Interviewer: The starting design is a nanobody against a NUDIX hydrolase from Actinomycetota, with both chains numbered sequentially.

Target: MSAPPDAEVQAAGGVVVRWSDDVLELLLCHRPRYDDWSFPKGKLDAGETHADAARREILEETGLDVELGAALPSVYYRDAKGRSKAVRYWVATVSAGTFVPNPEVDEIRWVPPDEALRLLSYIHDRRLVPAAVEVASVTG

Nanobody: DVQLVESGGGLVQPGGSLRLSCAASESILSLNALAWYRQGPGEQRELVAVISDDGFTYYADSVKGRFTISRDNAKNMVYLLMSNLRPEDTAVYYCNRLGYGPWGQGTQVTVSS

Backbone model:
């Protein structure tokens, strides 16, 4: 457990996983505005916990209701406007819902972890992939 | 399907070193990310280290700074160099594609004085 950093922007998201036979798959989102691939995440609303924000942002961006599992290491970077940003992530599993393309996310893709490492646009997201596999291996 | 065969395990004293090898039946250039896992007595299998085809690496906290994963694409080999070994590193070590399920026989590493 690490102390929260004093980041200007607080955000939360999830590495949504599923098993397809013997292959773990991770949910990646394509954002048309940036032409990039990333995990679903977003900024906290006023008074919101990081966990509530993670569930809400995943639902908003992907249409999927999730159950949060183990927490993953936090990610820190500067956003496009130069502000410090801290993002908390959880491994998550789908409990309900269906993806509908929207202005923020026009495509989702379920991919094995090795393909996720190639597809993810940002290095700070790539470290979440083996972390999620590590958590899934312990629970499975 | 690609077959991955582990070797190089053995008995080693605490503080010692050992290099594990993983031989692939096909070119590992076609494999995106390869990983070492381990399973200790009575424990669940855990991820140890990852190496991707573009050189990205990841290590579990329990082994960071002591283990080094590498690949030799010309020989279709992946290696795990283990240094400063501890009794808690005792396990069967497995090589596989990251996140894939079927497992080989593994190679036993035993750290004991």
């Amino acid at each position: 457990m690490s102390a929260p950093p004093d980041a200007e922007v607080q955000a939360a998201g999830g590495v949504v996983v599923r098993w397809s036979d013997d292959v773990l798959e991770l949910l990646l989102c394509h954002r048309p505005r940036y032409d990039d691939w990333s995990f679903p995440k977003g900024k906290l609303d006023a008074g919101e916990t990081h966990a509530d924000a993670a569930r809400r942002e995943i639902l908003e961006e992907t249409g999927l209701d999730v159950e949060l599992g183990a927490a993953l290491p936090s990610v820190y970077y500067r956003d496009a406007k130069g502000r410090s940003k801290a993002v908390r992530y959880w491994v998550a599993t789908v409990s309900a819902g269906t993806f509908v393309p929207n202005p923020e996310v026009d495509e989702i893709r379920w991919v094995p972890p090795d393909e996720a490492l190639r597809l993810l646009s940002y290095i700070h997201d790539r470290r979440l992939v083996p972390a999620a596999v590590e958590v899934a291996s312990v629970t499975g | 399907d690609v077959q991955l065969v582990e070797s190089g395990g053995g008995l080693v004293q605490p503080g010692g070193s050992l290099r594990l090898s993983c031989a692939a039946s096909e070119s590992i250039l076609s494999l995106n990310a390869l990983a070492w896992y381990r399973q200790g007595p009575g424990e669940q299998r855990e991820l140890v280290a990852v190496i991707s085809d573009d050189g990205f690496t990841y290590y579990a906290d329990s082994v960071k700074g002591r283990f080094t994963i590498s690949r030799d694409n010309a020989k279709n080999m992946v290696y795990l160099l283990m240094s400063n070994l501890r009794p808690e590193d005792t396990a069967v070590y497995y090589c596989n594609r990251l996140g894939y399920g079927p497992w080989g026989q593994g190679t036993q590493v035993t750290v004991s004085s």

How does it sit?

Designer: Every structure and binding effect here is predicted, and none is measured. The nanobody's D53, D54 and R97 form salt bridges with target R118, R126 and D114, respectively. Its L47, F56, Y58 and L98 cover a helical surface around target P130 and V133. In CDR3, G99 and G101 make backbone hydrogen bonds with target L24 and D22. This design is our first reference.

Interviewer: What happens with L to A at position 98 and G to D at position 101, both in CDR3?

Designer: The predicted effect is strongly negative, and the variant has no reliable pose. Alanine may leave a gap where leucine meets target P113 and V133, while aspartate may repel target D22. Either mutation could be responsible.

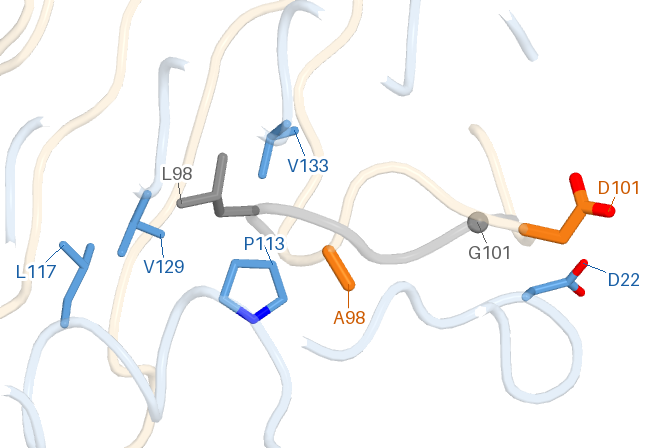
L to A at position 98 and G to D at position 101 are overlaid on the reference pose near target D22, P113 and V133, with old side chains gray, new ones orange and target residues blue. Dashes in these pictures mark polar contacts in a single prediction; the text goes by what most predictions agree on, which may be fewer bonds.

Interviewer: And N to K at position 32, in CDR1?

Designer: The modelled interaction gets much weaker. Asparagine lies against target D114 and hydrogen-bonds to target R118. Lysine reaches target E115 too, but loses that bond and puts its positive charge beside R118, which may be the cost in this pose.

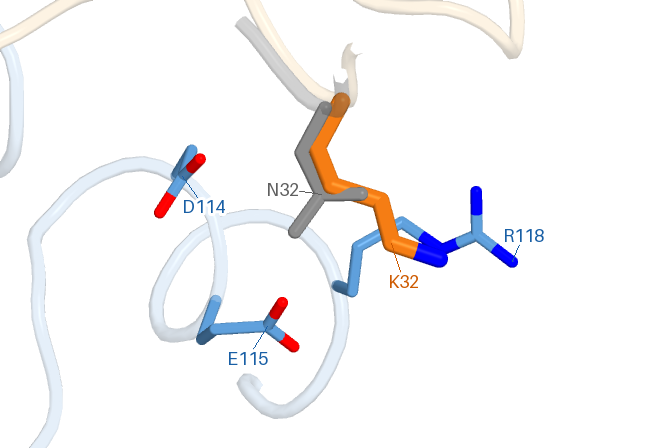
N to K at position 32 is shown with target D114, E115 and R118.

Interviewer: How about R to T at position 97, in CDR3?

Designer: Its predicted effect is negative. Arginine pairs with target D114, whereas the short, neutral threonine finds no lasting contact. The nanobody's G99 also loses its backbone bond to target L24, so the salt bridge may help position the loop.

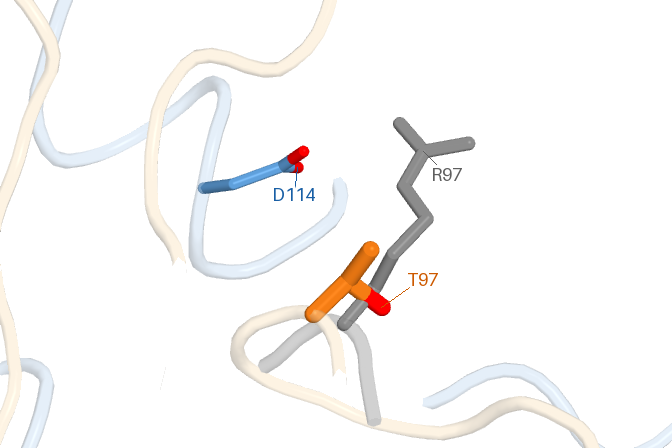
R to T at position 97 is shown with target D114.

Interviewer: Suppose N to K at position 32 comes with G to A at position 99.

Designer: The modelled interaction weakens, though less than with lysine alone. This time lysine forms a salt bridge with target E115. However, CDR3 loses its backbone bonds to target L24 and D22, perhaps because alanine cannot adopt the conformation glycine allows.

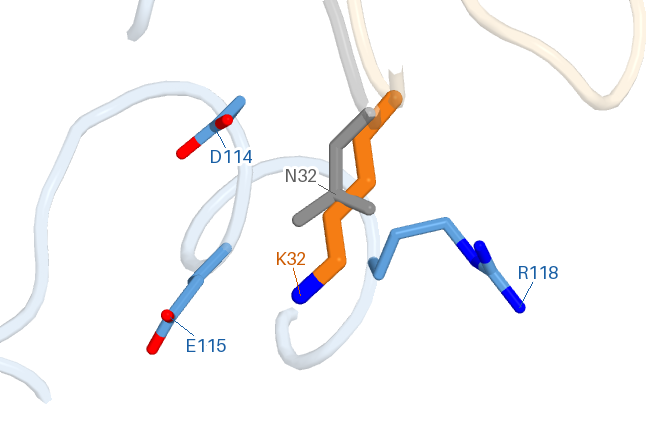
N to K at position 32 is shown beside target D114, E115 and R118.

Interviewer: What about N to Y at position 32?

Designer: The predicted effect is neutral, so the reference stays. Tyrosine only grazes target D114 and R118, while the backbone of the nanobody's L31 picks up a hydrogen bond to R118. Asparagine's own bond appears replaceable.

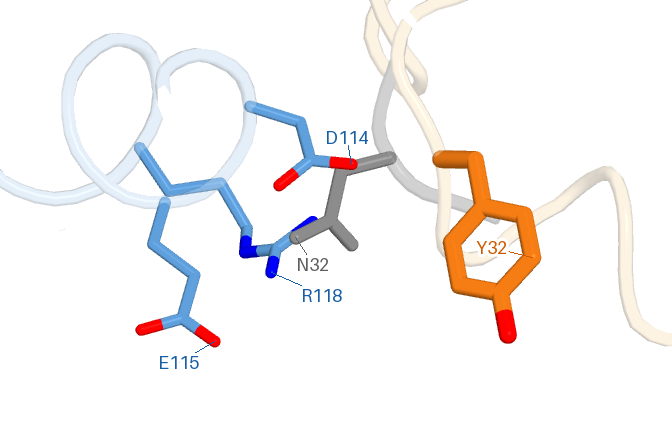
N to Y at position 32 is shown with target D114, E115 and R118.

Interviewer: In CDR2, what does Y to N at position 58 do?

Designer: It makes the modelled interaction far weaker. Tyrosine covers target P130 and A131 and hydrogen-bonds to target E134; asparagine keeps only the P130 contact. Aromatic rings stack well against proline, so losing that broad surface may be the problem.

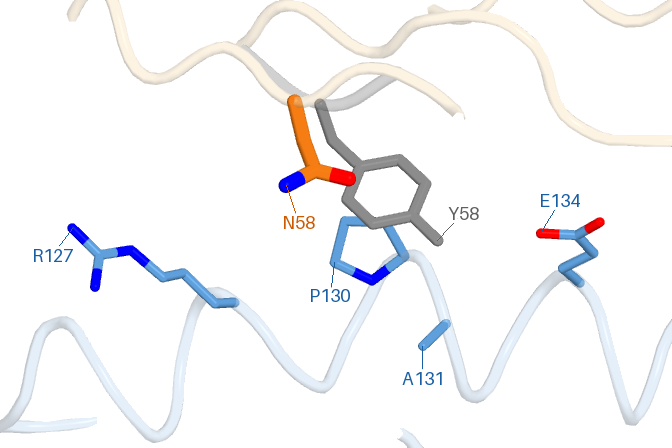
Y to N at position 58 is shown with target P130, A131 and E134.

Interviewer: And P to K at position 102, in CDR3?

Designer: The predicted effect is positive, and this variant becomes the reference. Proline hardly reaches target D22, but lysine rests against it. A flexible, positive side chain plausibly suits this acidic loop.

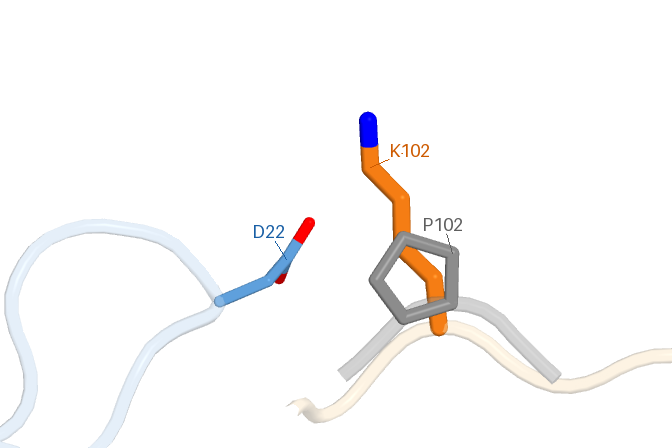
P to K at position 102 is shown with target D22.

Interviewer: What comes of L to N at position 31, in CDR1?

Designer: The modelled interaction gets stronger, so this mutation is carried forward too. Leucine only brushes target D114, and asparagine brushes D114 and R118, while the nanobody's N32 stops packing against R118. These contacts don't explain the gain.

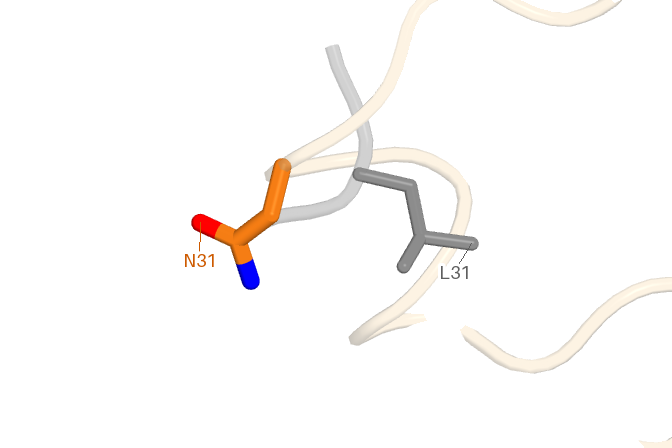
L to N at position 31 is shown, with no target residue near enough to draw.

Interviewer: How does D to V at position 53, in CDR2, fare?

Designer: The modelled interaction is essentially unchanged, and the reference keeps aspartate. Valine gives up the salt bridge with target R118 and makes no consistent contact, while the nanobody's N32 gains a hydrogen bond to target D114. That bridge seems dispensable, or its loss is offset.

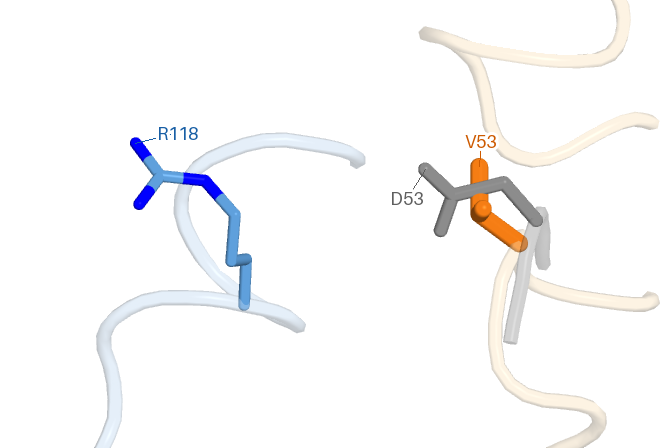
D to V at position 53 is shown with target R118.

Interviewer: Take S to E at position 52 with F to L at position 56, also in CDR2.

Designer: The predicted effect is strongly negative, with no dependable pose. In the reference, serine skims target L117 and R126, and phenylalanine nestles among target L117, R126, R127 and P130. Leucine may fill that space poorly, or glutamate may crowd it; this variant cannot separate the two.

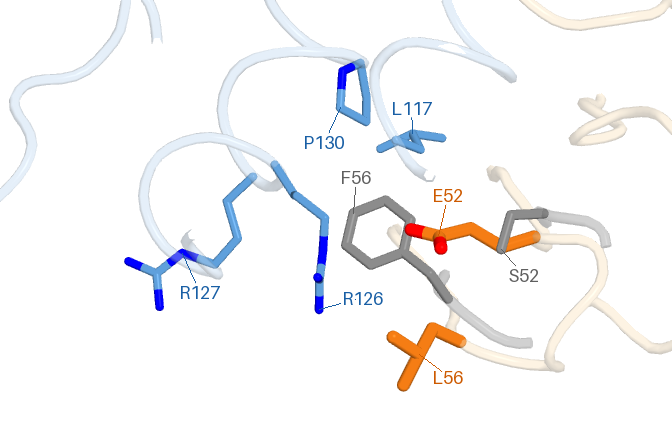
S to E at position 52 and F to L at position 56 are shown with target L117, R126, R127 and P130.

Interviewer: What about Y to D at position 58 with G to Y at position 99?

Designer: The modelled interaction becomes much weaker, and the pose is uncertain. Aspartate removes the ring from target P130 and could repel target E134. Tyrosine adds bulk where glycine's backbone bonds to target L24. Both are plausible causes.

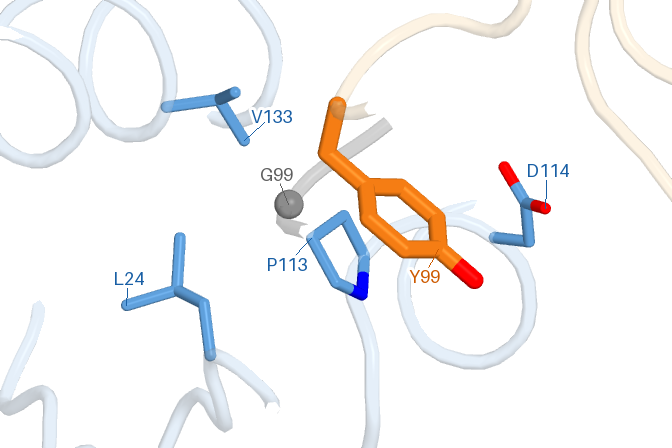
G to Y at position 99 is shown with target L24, P113, D114 and V133.

Interviewer: And N to R at position 32 with G to R at position 101?

Designer: Here the predicted effect is positive, and both mutations enter the reference. The nanobody's R101 keeps glycine's backbone bond to target D22 and adds a salt bridge with it. It also packs against target W19 and hydrogen-bonds to the backbone of target D21 and G140. Position 32 only grazes target D114, before and after. The contacts point to R101, although neither mutation is isolated. The nanobody's Y58 loses its bond to target E134, suggesting that bond is not essential.

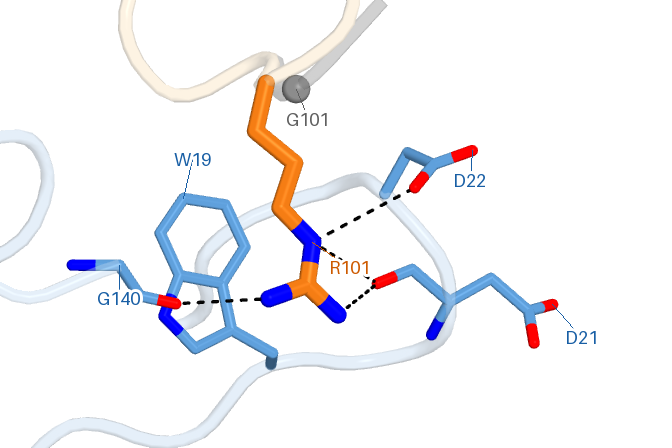
G to R at position 101 is shown with target W19, D21, D22 and G140.

Interviewer: What happens with A to P at position 33, in CDR1, and L to R at position 98?

Designer: A large negative effect is predicted, and no convincing pose emerges. Alanine's backbone hydrogen-bonds to target D114, and proline has no amide hydrogen to donate. Arginine brings a charge to the nonpolar spot leucine fills by target P113 and V133. Either could disrupt the fit.

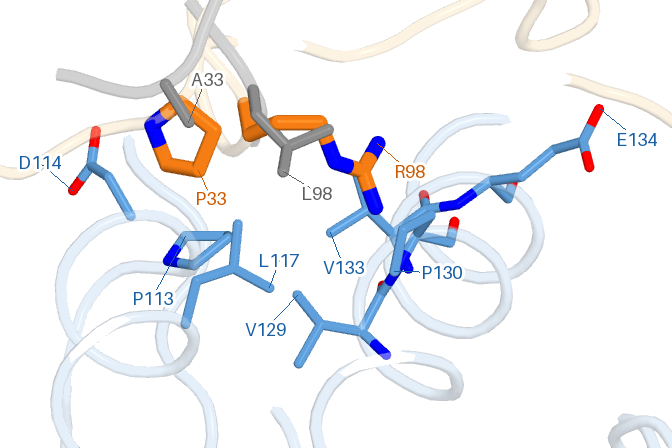
A to P at position 33 and L to R at position 98 are overlaid on the reference pose near target P113, D114 and V133.

Interviewer: How about R to Y at position 32 with D to S at position 53?

Designer: The predicted effect is neutral, and neither is kept. Tyrosine, like arginine, scarcely meets target D114. Serine replaces the salt bridge to target R118 with a hydrogen bond. Both positions appear to have some latitude.

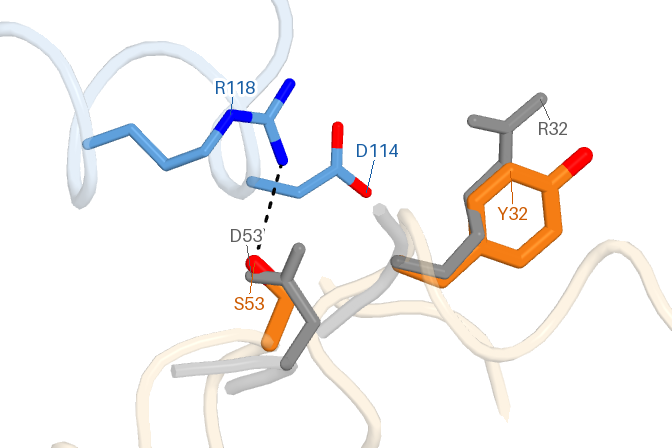
R to Y at position 32 and D to S at position 53 are shown with target D114 and R118.

Interviewer: And D to N at position 53 with R to Y at position 101?

Designer: The modelled interaction gets weaker, so the reference stands. Asparagine touches target R118 without a salt bridge. Tyrosine keeps the packing on target W19 and the backbone bond to D22, but loses the salt bridge to D22 and the bonds to target D21 and G140. Since position 53 tolerates other mutations, losing arginine is the likelier cause.

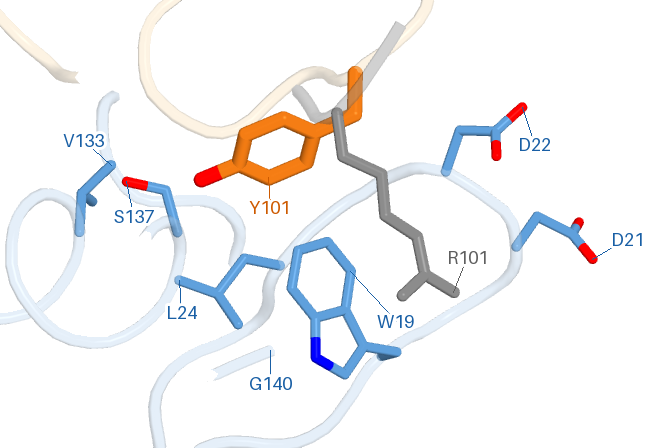
R to Y at position 101 is shown with target W19, D21, D22 and G140.

Interviewer: Which design comes out best overall?

Designer: The one carrying N31, R32, R101 and K102. Its modelled interaction is much stronger than the starting design's, and its pose is confident, with both R101 and K102 forming salt bridges to target D22.

Its sequence is: DVQLVESGGGLVQPGGSLRLSCAASESILSNRALAWYRQGPGEQRELVAVISDDGFTYYADSVKGRFTISRDNAKNMVYLLMSNLRPEDTAVYYCNRLGYRKWGQGTQVTVSS

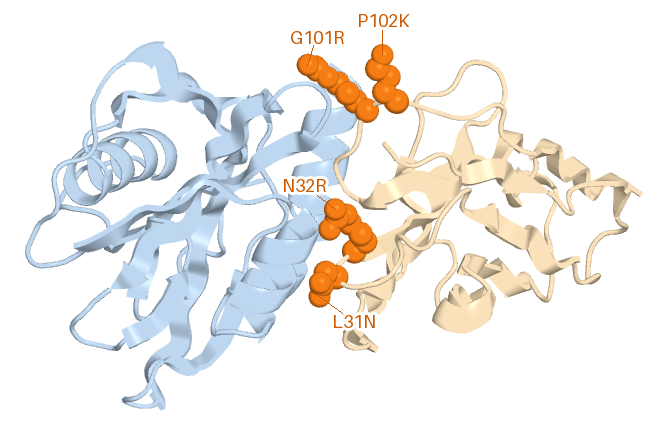
The final complex is shown with the target pale blue, the nanobody pale orange and side chains that differ from the start as orange spheres.

Interviewer: So what does this target want from a binder?

Designer: The predictions favor long, positive side chains at nanobody positions 101 and 102, facing target D22, and arginine at 97, facing target D114. They favor keeping aromatic Y58 over target P130. Nonpolar F56 and L98, small S52 and A33, and flexible G99 also look worth keeping, though that evidence comes only from paired mutations. Polar asparagine is preferred to leucine at 31, and position 53 is forgiving.

They argue against shrinking 58 or 97, against lysine at 32, and, more tentatively, against acidic side chains beside target D22 or E134.